Sequence changes in a minibinder against cytochrome c'

The binder covers a largely helical face of cytochrome c', where nonpolar side chains and small glycine and alanine residues are bordered by lysines and arginines. The covered area extends to a neighboring loop and the basic C-terminal tail. The binder is 63 residues long. All structures and changes in binding described here come from computation, not from measurement.

Target sequence: QFAKPEDAVKYRQSALTLMASHFGRMTPVVKGQAPYDAAQIKANVEVLKTLSALPWAAFGPGTEGGDARPEIWSDAASFKQKQQAFQDNIVKLSAAADAGDLDKLRAAFGDVGASCKACHDAYRKKK

Starting binder sequence: QDLDEIFDEEFDEILKELFRMAFGDEGENYSYDDLNSEVFLEVVEYSEDDEKIQEFIRYLFYI

In silico complex, binder last:
Amino acid sequence: QFAKPEDAVKYRQSALTLMASHFGRMTPVVKGQAPYDAAQIKANVEVLKTLSALPWAAFGPGTEGGDARPEIWSDAASFKQKQQAFQDNIVKLSAAADAGDLDKLRAAFGDVGASCKACHDAYRKKK
Amino acid sequence: QDLDEIFDEEFDEILKELFRMAFGDEGENYSYDDLNSEVFLEVVEYSEDDEKIQEFIRYLFYI
């Protein structure tokens, strides 16, 4: 529960920033420029998966603000659907990391990245 | 709110540079609307500027 709407905005933006960091640090491995350390990738993806669950509670009623469009709240079912698609791709990434399978990791990495776009197109303020 | 405007301009410029690095002259024909899983992976895999990739990812996650 957040005392003010600004606290909810700060919380979800902070969580998304951390997610971007943990996602982005895997790019050297995905590019083939760094060795694939399966244990390191697995630990990192576990952190990312935990973080991926955090932003959504901060989009509750009365938390309008930041870069978020009002349609998140007025069309909550559609927003939840896109949230779920993103989380499904995070689960796929986690499974690839657990398997130590770089090809599957690369594919899921792409799907997670593309999932961000779908939510942004629908719910991030442009301009 | 001013941050939102600056963020969009920087994102557009970063993306144009990344498309050019990944696709050369053909990169002029790509836009944010073209960004699916395959195009995303091409941008990440073929771009030579790792710092720009990190900025792109940071901007991509932020809402």

In the starting model, binder F40 and V44 in helix 3 and I57 and F61 in helix 4 lie against a target patch that includes A20, F23, G24, T27 and F109. Each trial mutates the binder and is compared with the working design, the best sequence up to that point.

Trial 1, D33→E/I57→K, is predicted to be very damaging. Binder D33 sits in a loop near the like-charged target D121, and glutamate keeps that charge. Binder I57 rests on target A20, F23 and G24, where lysine would bring a charge into a nonpolar contact. That is a plausible cause, but the variant cannot be placed reliably on the target and the two mutations are not separated. Neither is kept.

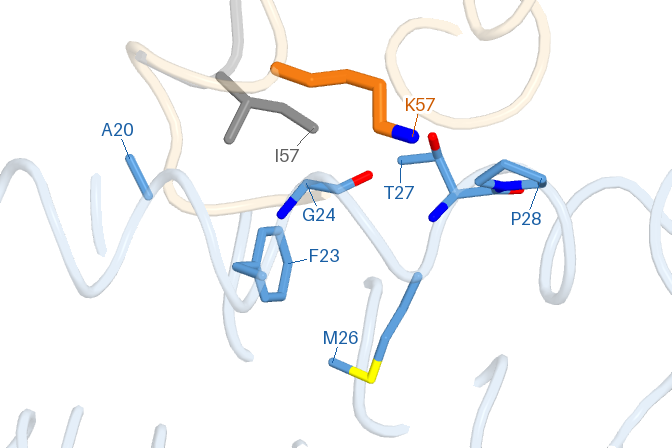
Binder I57→K overlaid on the earlier design's pose near target A20, F23 and G24, with the old side chain gray, the new one orange and target residues blue. Here and below, any dashes link polar atoms that lie close in one sampled model; only those that persist from model to model count as bonds in the text.

In trial 2, S37→A/I63→L is predicted to be helpful and gives a new working design. In helix 3, binder A37 gives up the serine's hydrogen bond to target D111 but still touches target G110. At the binder's C-terminus, leucine retains contact with target F59 and R124, exchanges target L16 for H120, and forms main-chain hydrogen bonds with target D67 and A68. Binder D33 also loses its unfavorable proximity to target D121, while binder I53 leaves target K31. Leucine's different branching may seat the terminus better, although either mutation could supply the gain.

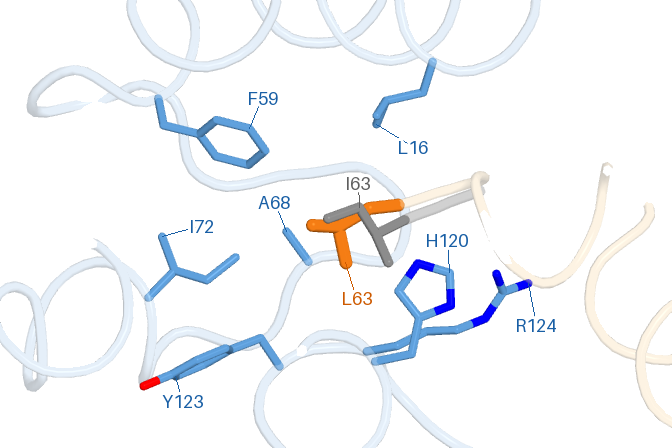
Binder I63→L with target L16, F59, A68, H120 and R124.

Trial 3 introduces Y32→F/I57→T, which is predicted to be strongly harmful and is discarded. No dependable binding arrangement emerges. Binder Y32, a loop residue lying against target K117, loses its hydroxyl, and binder position 57 presents a smaller, more polar side chain to target A20, F23 and G24. Both losses so far involve replacing I57, which suggests a need for nonpolar bulk there without establishing it.

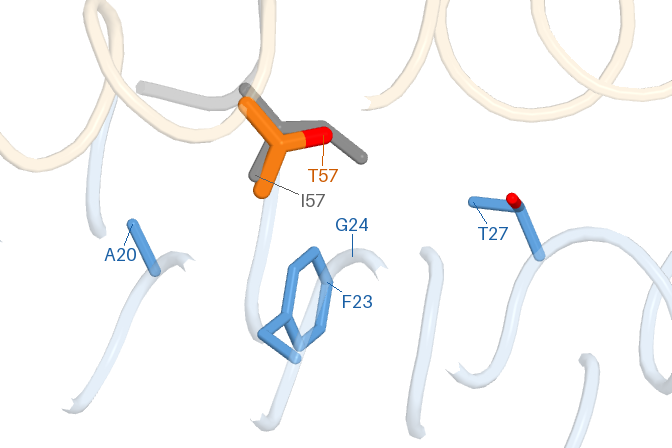
Binder I57→T with target A20, F23, G24 and T27.

E45→I, in trial 4, is predicted to be advantageous and is carried forward. Binder E45 in helix 3 forms a salt bridge with target R106, whereas isoleucine contacts target V30. Exposed salt bridges compete with water and often contribute little, so covering a nonpolar valine is probably worth more here than pairing the charges.

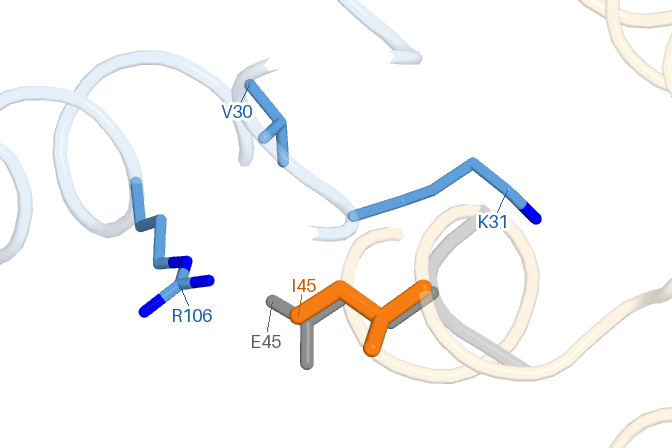
Binder E45→I with target V30, K31 and R106.

Trial 5 makes the mutation L63→Q, predicted to be harmful. The binder's terminal leucine lies against target F59 and R124 and shares a main-chain hydrogen bond with target D67, but glutamine only grazes the area around target L16 and D67. Binder E5, F7 and D8 also lose contacts with the target's tail, and binder D4 approaches the like-charged target D67. A polar amide seems a poor anchor beside the aromatic target F59. Leucine stays.

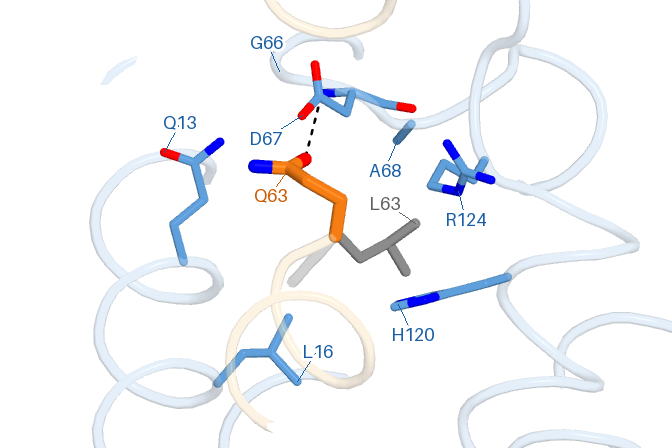
Binder L63→Q with target Q13, L16, D67, A68 and R124.

For trial 6, I6→D/D8→E is predicted to be damaging, and the working design is unchanged. Binder I6, in the N-terminal loop, just reaches target R124, while aspartate makes no lasting contact. Binder D8 in helix 1 touches target K126 and K127 and hydrogen bonds to the K127 main chain; glutamate merely brushes target R124 and K125. The salt bridge from binder E5 to target K127 also disappears. Extra negative charge might seem suited to a basic tail, but placement appears to matter more than net charge.

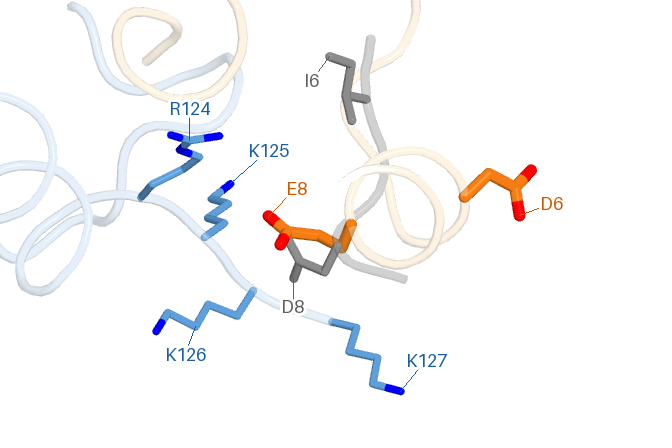
Binder D8→E and I6→D with target R124, K125, K126 and K127.

Trial 7 combines L41→E/S47→A/Y62→S and is predicted to be severely damaging, so the set is dropped. In the working design, binder L41 in helix 3 touches target R106, and binder S47 in the next loop bonds through its main chain to target K31. Binder Y62, near the C-terminus, contacts target Q13, D67 and R124. The variant has no reliable position on the target, leaving no way to tell which change is responsible.

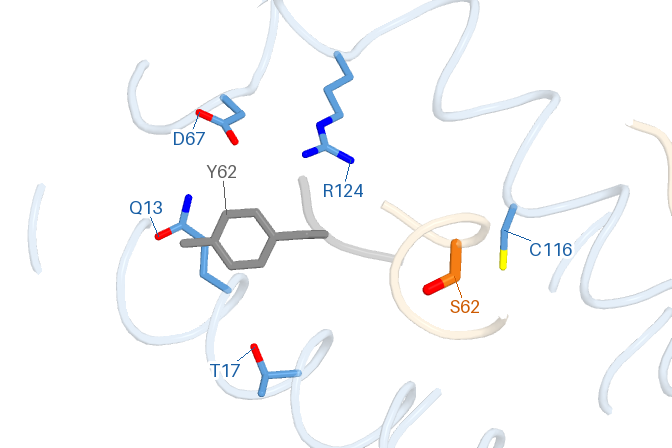
Binder Y62→S overlaid on the earlier design's pose near target Q13, D67 and R124.

In trial 8, N36→V is predicted to be highly harmful and is not retained. Binder N36 lies in the loop just before helix 3, in only glancing contact with target A114, yet the valine variant yields no trustworthy complex. Target contacts do not explain this. Asparagine often caps helices or supports turns, so the loss may reflect a role in the binder's own shape.

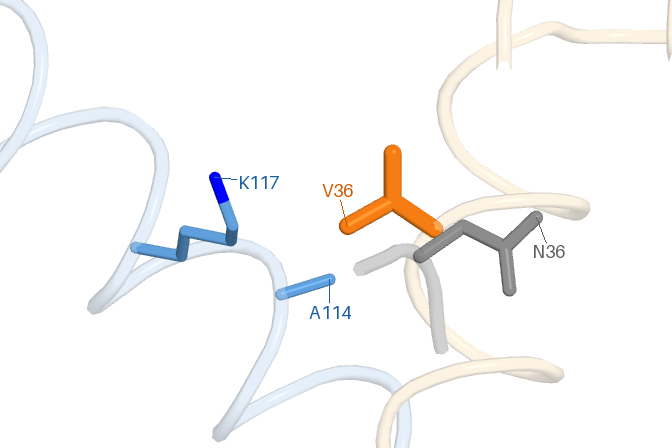
Binder N36→V with target A114 and K117.

Trial 9, S47→A/D50→E, is predicted to be helpful, and both mutations enter the working design. Binder A47 preserves the hydrogen bond to target K31, as expected for a bond made by the main chain. In helix 4, binder E50 keeps the aspartate's salt bridge with target K31 and adds a hydrogen bond to target T27. The longer reach of glutamate is a likely contributor, though it is not tested alone.

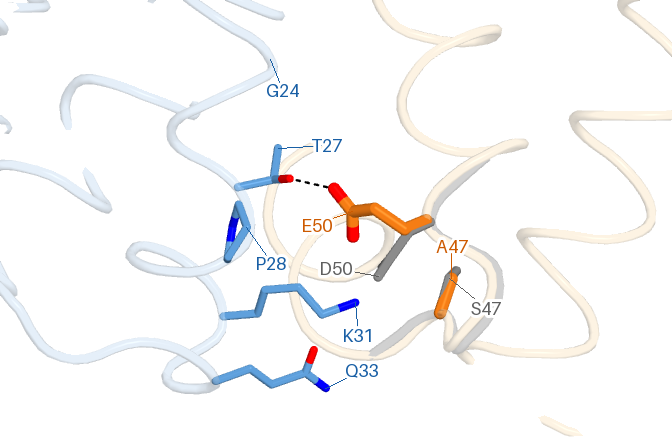
Binder D50→E and S47→A with target T27, P28 and K31.

M21→E/R58→H/Y62→S, in trial 10, is predicted to be advantageous and is adopted. Binder position 21 in helix 1 stays clear of the target with either residue. In helix 4, binder H58 settles against target A20 and S21, where arginine only skimmed A20. Binder S62 gives up the tyrosine's contacts with target Q13 and its main-chain bond to target H120, but hydrogen bonds to target R124. Nearby, binder Y59 gains contact with target H120 and binder L63 with target I72, while binder L60 loses its bond to target H120. The smaller side chains may let this end of the binder fit more closely. S47→A and Y62→S, both part of trial 7, have now each appeared in an improved design.

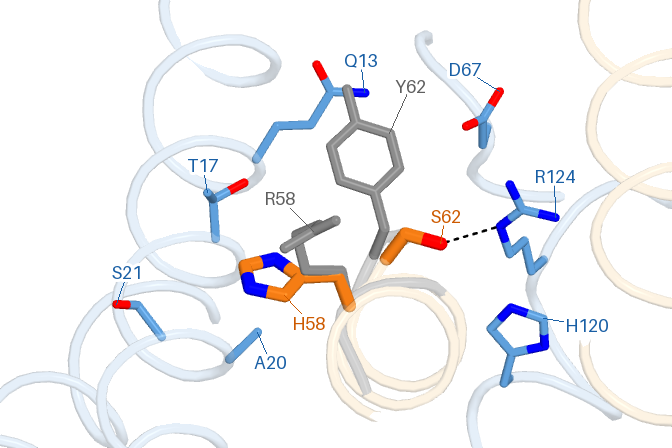
Binder Y62→S and R58→H with target Q13, A20, S21, H120 and R124.

Trial 11 tests Y32→E/L41→E, predicted to be very harmful. By now binder Y32 lies against target K117 and D121 and hydrogen bonds to target H120 and D121. Glutamate would remove the ring and put a negative charge beside that aspartate, while the second mutation replaces the leucine touching target R106. No credible complex is obtained, so these explanations are tentative, and the pair is discarded.

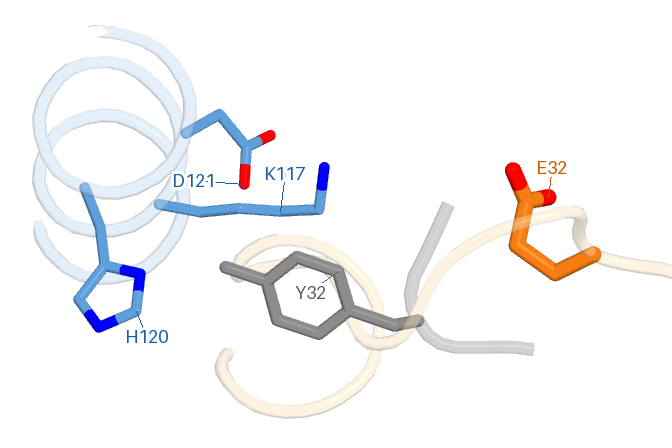
Binder Y32→E overlaid on the earlier design's pose near target K117, H120 and D121.

The mutation in trial 12, A37→L, is predicted to be strongly damaging, and alanine remains. Both side chains touch target G110 and D111, but the rest of helix 3 changes: binder L41 moves from target R106 to G110, and binder I45 loses target V30. A target glycine allows two helices to approach closely, and a bulky leucine opposite it probably wedges them out of alignment.

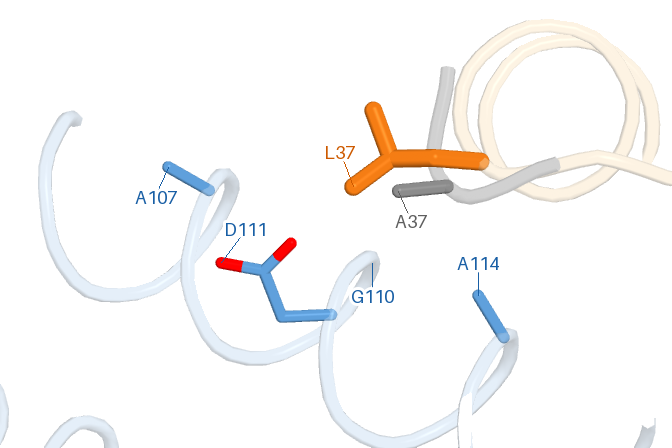
Binder A37→L with target A107, G110, D111 and A114.

In trial 13, Y32→E/D49→N is predicted to be severely harmful and is set aside. The placement of the variant is again uncertain. Binder D49 is a loop residue with no persistent target contact, whereas binder Y32 engages target K117, H120 and D121. Since Y32→E is shared with trial 11, loss of the tyrosine is the likelier cause, though neither trial isolates it.

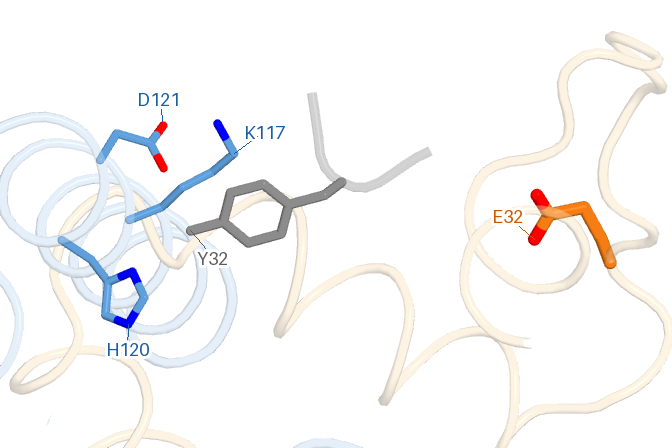
Binder Y32→E overlaid on the earlier design's pose beside target K117, H120 and D121.

Trial 14 makes L41→E/F56→L, which is predicted to be helpful and joins the working design. Binder E41 touches target R106 as leucine did; the charges are complementary, but no salt bridge is seen. Binder position 56 in helix 4 makes no regular target contact before or after, so any effect is presumably internal. Binder V44 gains contact with target V30, binder I45 with target R106, and binder S62 forms a hydrogen bond to target H120. Binder I45 loses a main-chain bond to target K31, and binder H58 leaves target S21. Credit cannot be divided, but the losses in trials 7 and 11 evidently do not mean that glutamate is always unsuitable at position 41.

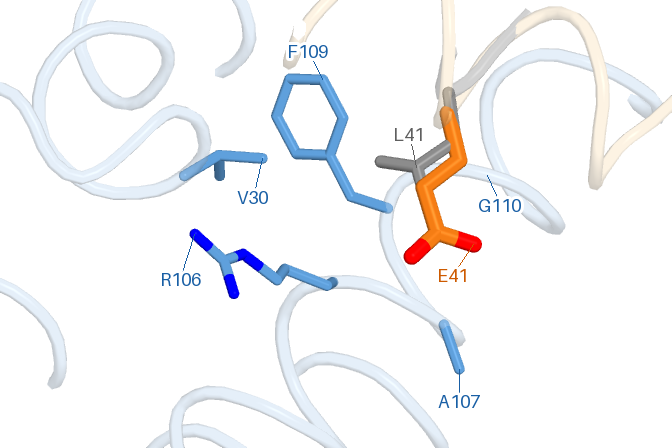
Binder L41→E with target V30, R106, F109 and G110.

K16→D/I45→T, in trial 15, is predicted to be highly damaging and is not kept. The variant finds no well-defined place on the target. Binder K16 in helix 1 lies outside the interface, though aspartate there could weaken the helix. Threonine offers less nonpolar surface than binder I45 to target V30 and R106, which would fit the preference seen in trial 4. Either mutation may contribute.

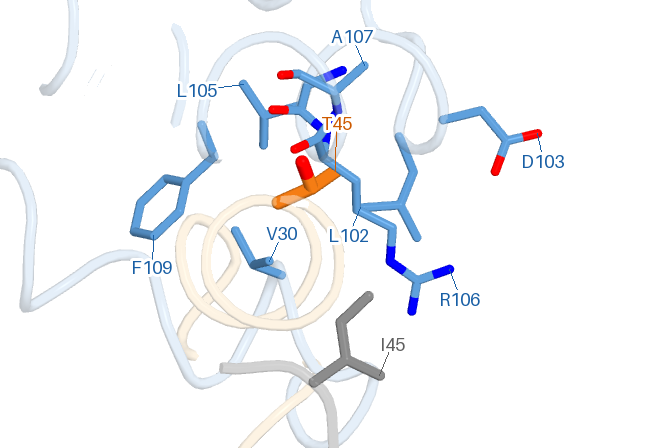
Binder I45→T overlaid on the earlier design's pose near target V30, R106 and F109.

Trial 16 brings together E41→Y/E50→D/L63→F and is predicted to be harmful, leaving the working design as it is. Binder Y41 adds target V30 to its contact with target R106, but binder V44, I45 and A37 lose target V30, R106 and G110, respectively. Binder D50 has a salt bridge with target K31 in place of the glutamate's bond to target T27. Binder F63 occupies much the same site as leucine, against target F59, I72, F79 and R124, and exchanges target Y123 for C119. Crowding of helix 3 by tyrosine is one possible explanation among the three changes.

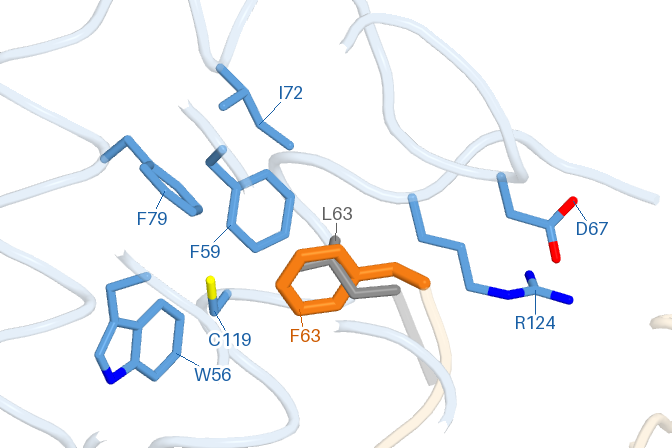
Binder L63→F with target F59, I72, F79, C119 and R124.

In trial 17, N36→M is predicted to be very damaging, and asparagine is retained. As with valine, no reliable complex results, although binder N36 scarcely reaches target A114. Both a branched and a flexible nonpolar replacement are unfavorable, which supports a structural role for this polar loop residue.

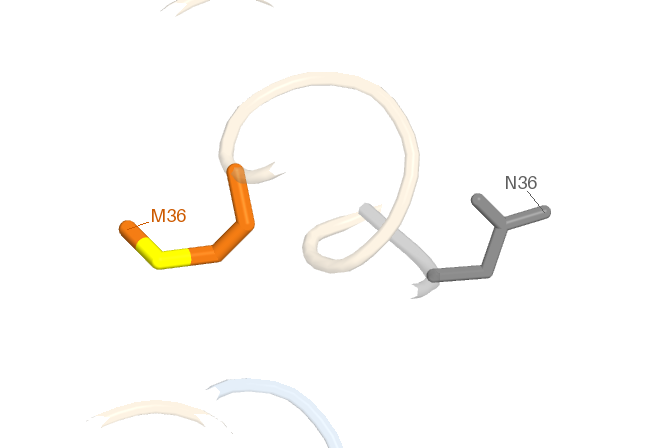
Close-up of binder N36→M, with no target residue near enough to be drawn.

Trial 18, A47→V, is predicted to be harmful and is dropped. The main-chain hydrogen bond from binder position 47 to target K31 survives. However, binder V44 loses its own bond to target K31, and binder I45 leaves target V30 and R106. The branched valine may strain the loop and displace the end of helix 3.

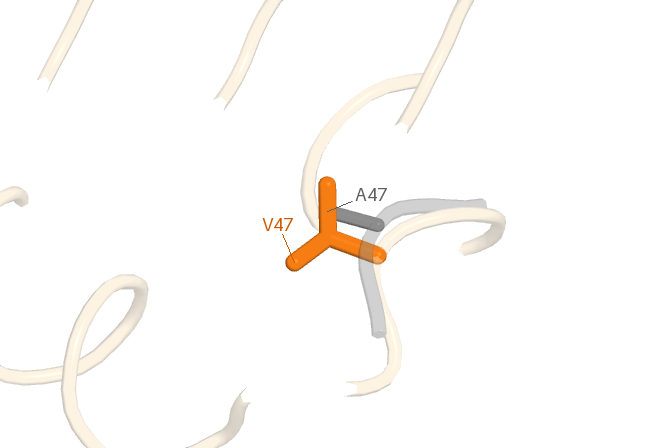
Close-up of binder A47→V, with no target residue close enough to be shown.

The best design overall is the one from trial 14, carrying M21→E/S37→A/L41→E/E45→I/S47→A/D50→E/F56→L/R58→H/Y62→S/I63→L. It is predicted to be a large improvement on the start, and its interface is modelled with confidence.

Final binder sequence: QDLDEIFDEEFDEILKELFREAFGDEGENYSYDDLNAEVFEEVVIYAEDEEKIQELIHYLFSL

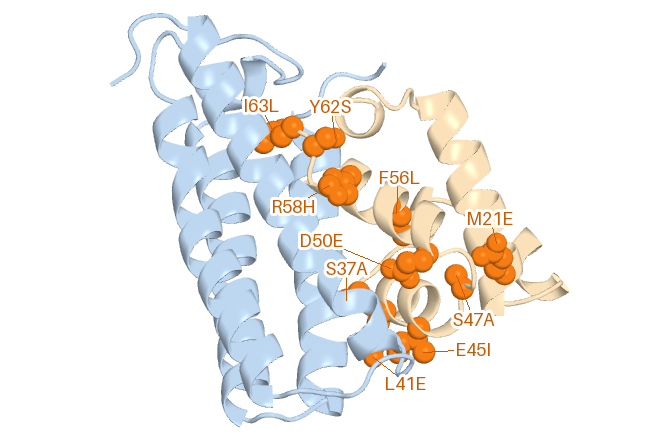
The whole final complex, with the target pale blue, the binder pale orange and side chains that differ from the start as orange spheres.

For this target, the predictions favor a nonpolar center, with binder F40, V44, I57 and F61 covering the patch around target A20, F23 and F109. Of these, only I57 is varied, and never alone. They also favor isoleucine at binder position 45 against target V30, and leucine at position 63 against target F59, I72 and F79. Small residues suit binder position 37, opposite target G110, and position 47 in the loop after helix 3.

Around this center, the favored design keeps binder Y32 against target K117 and D121, and asparagine at binder position 36. Binder E50 and Q54 hydrogen bond to target T27, binder S62 to target H120 and R124, and binder E5 and D8 pair with the basic tail. The predictions argue against bulk at binder positions 37 and 47, nonpolar replacements at 36, and glutamine at 63. Less certainly, they disfavor glutamate at 32 and polar or charged side chains at 45 and 57.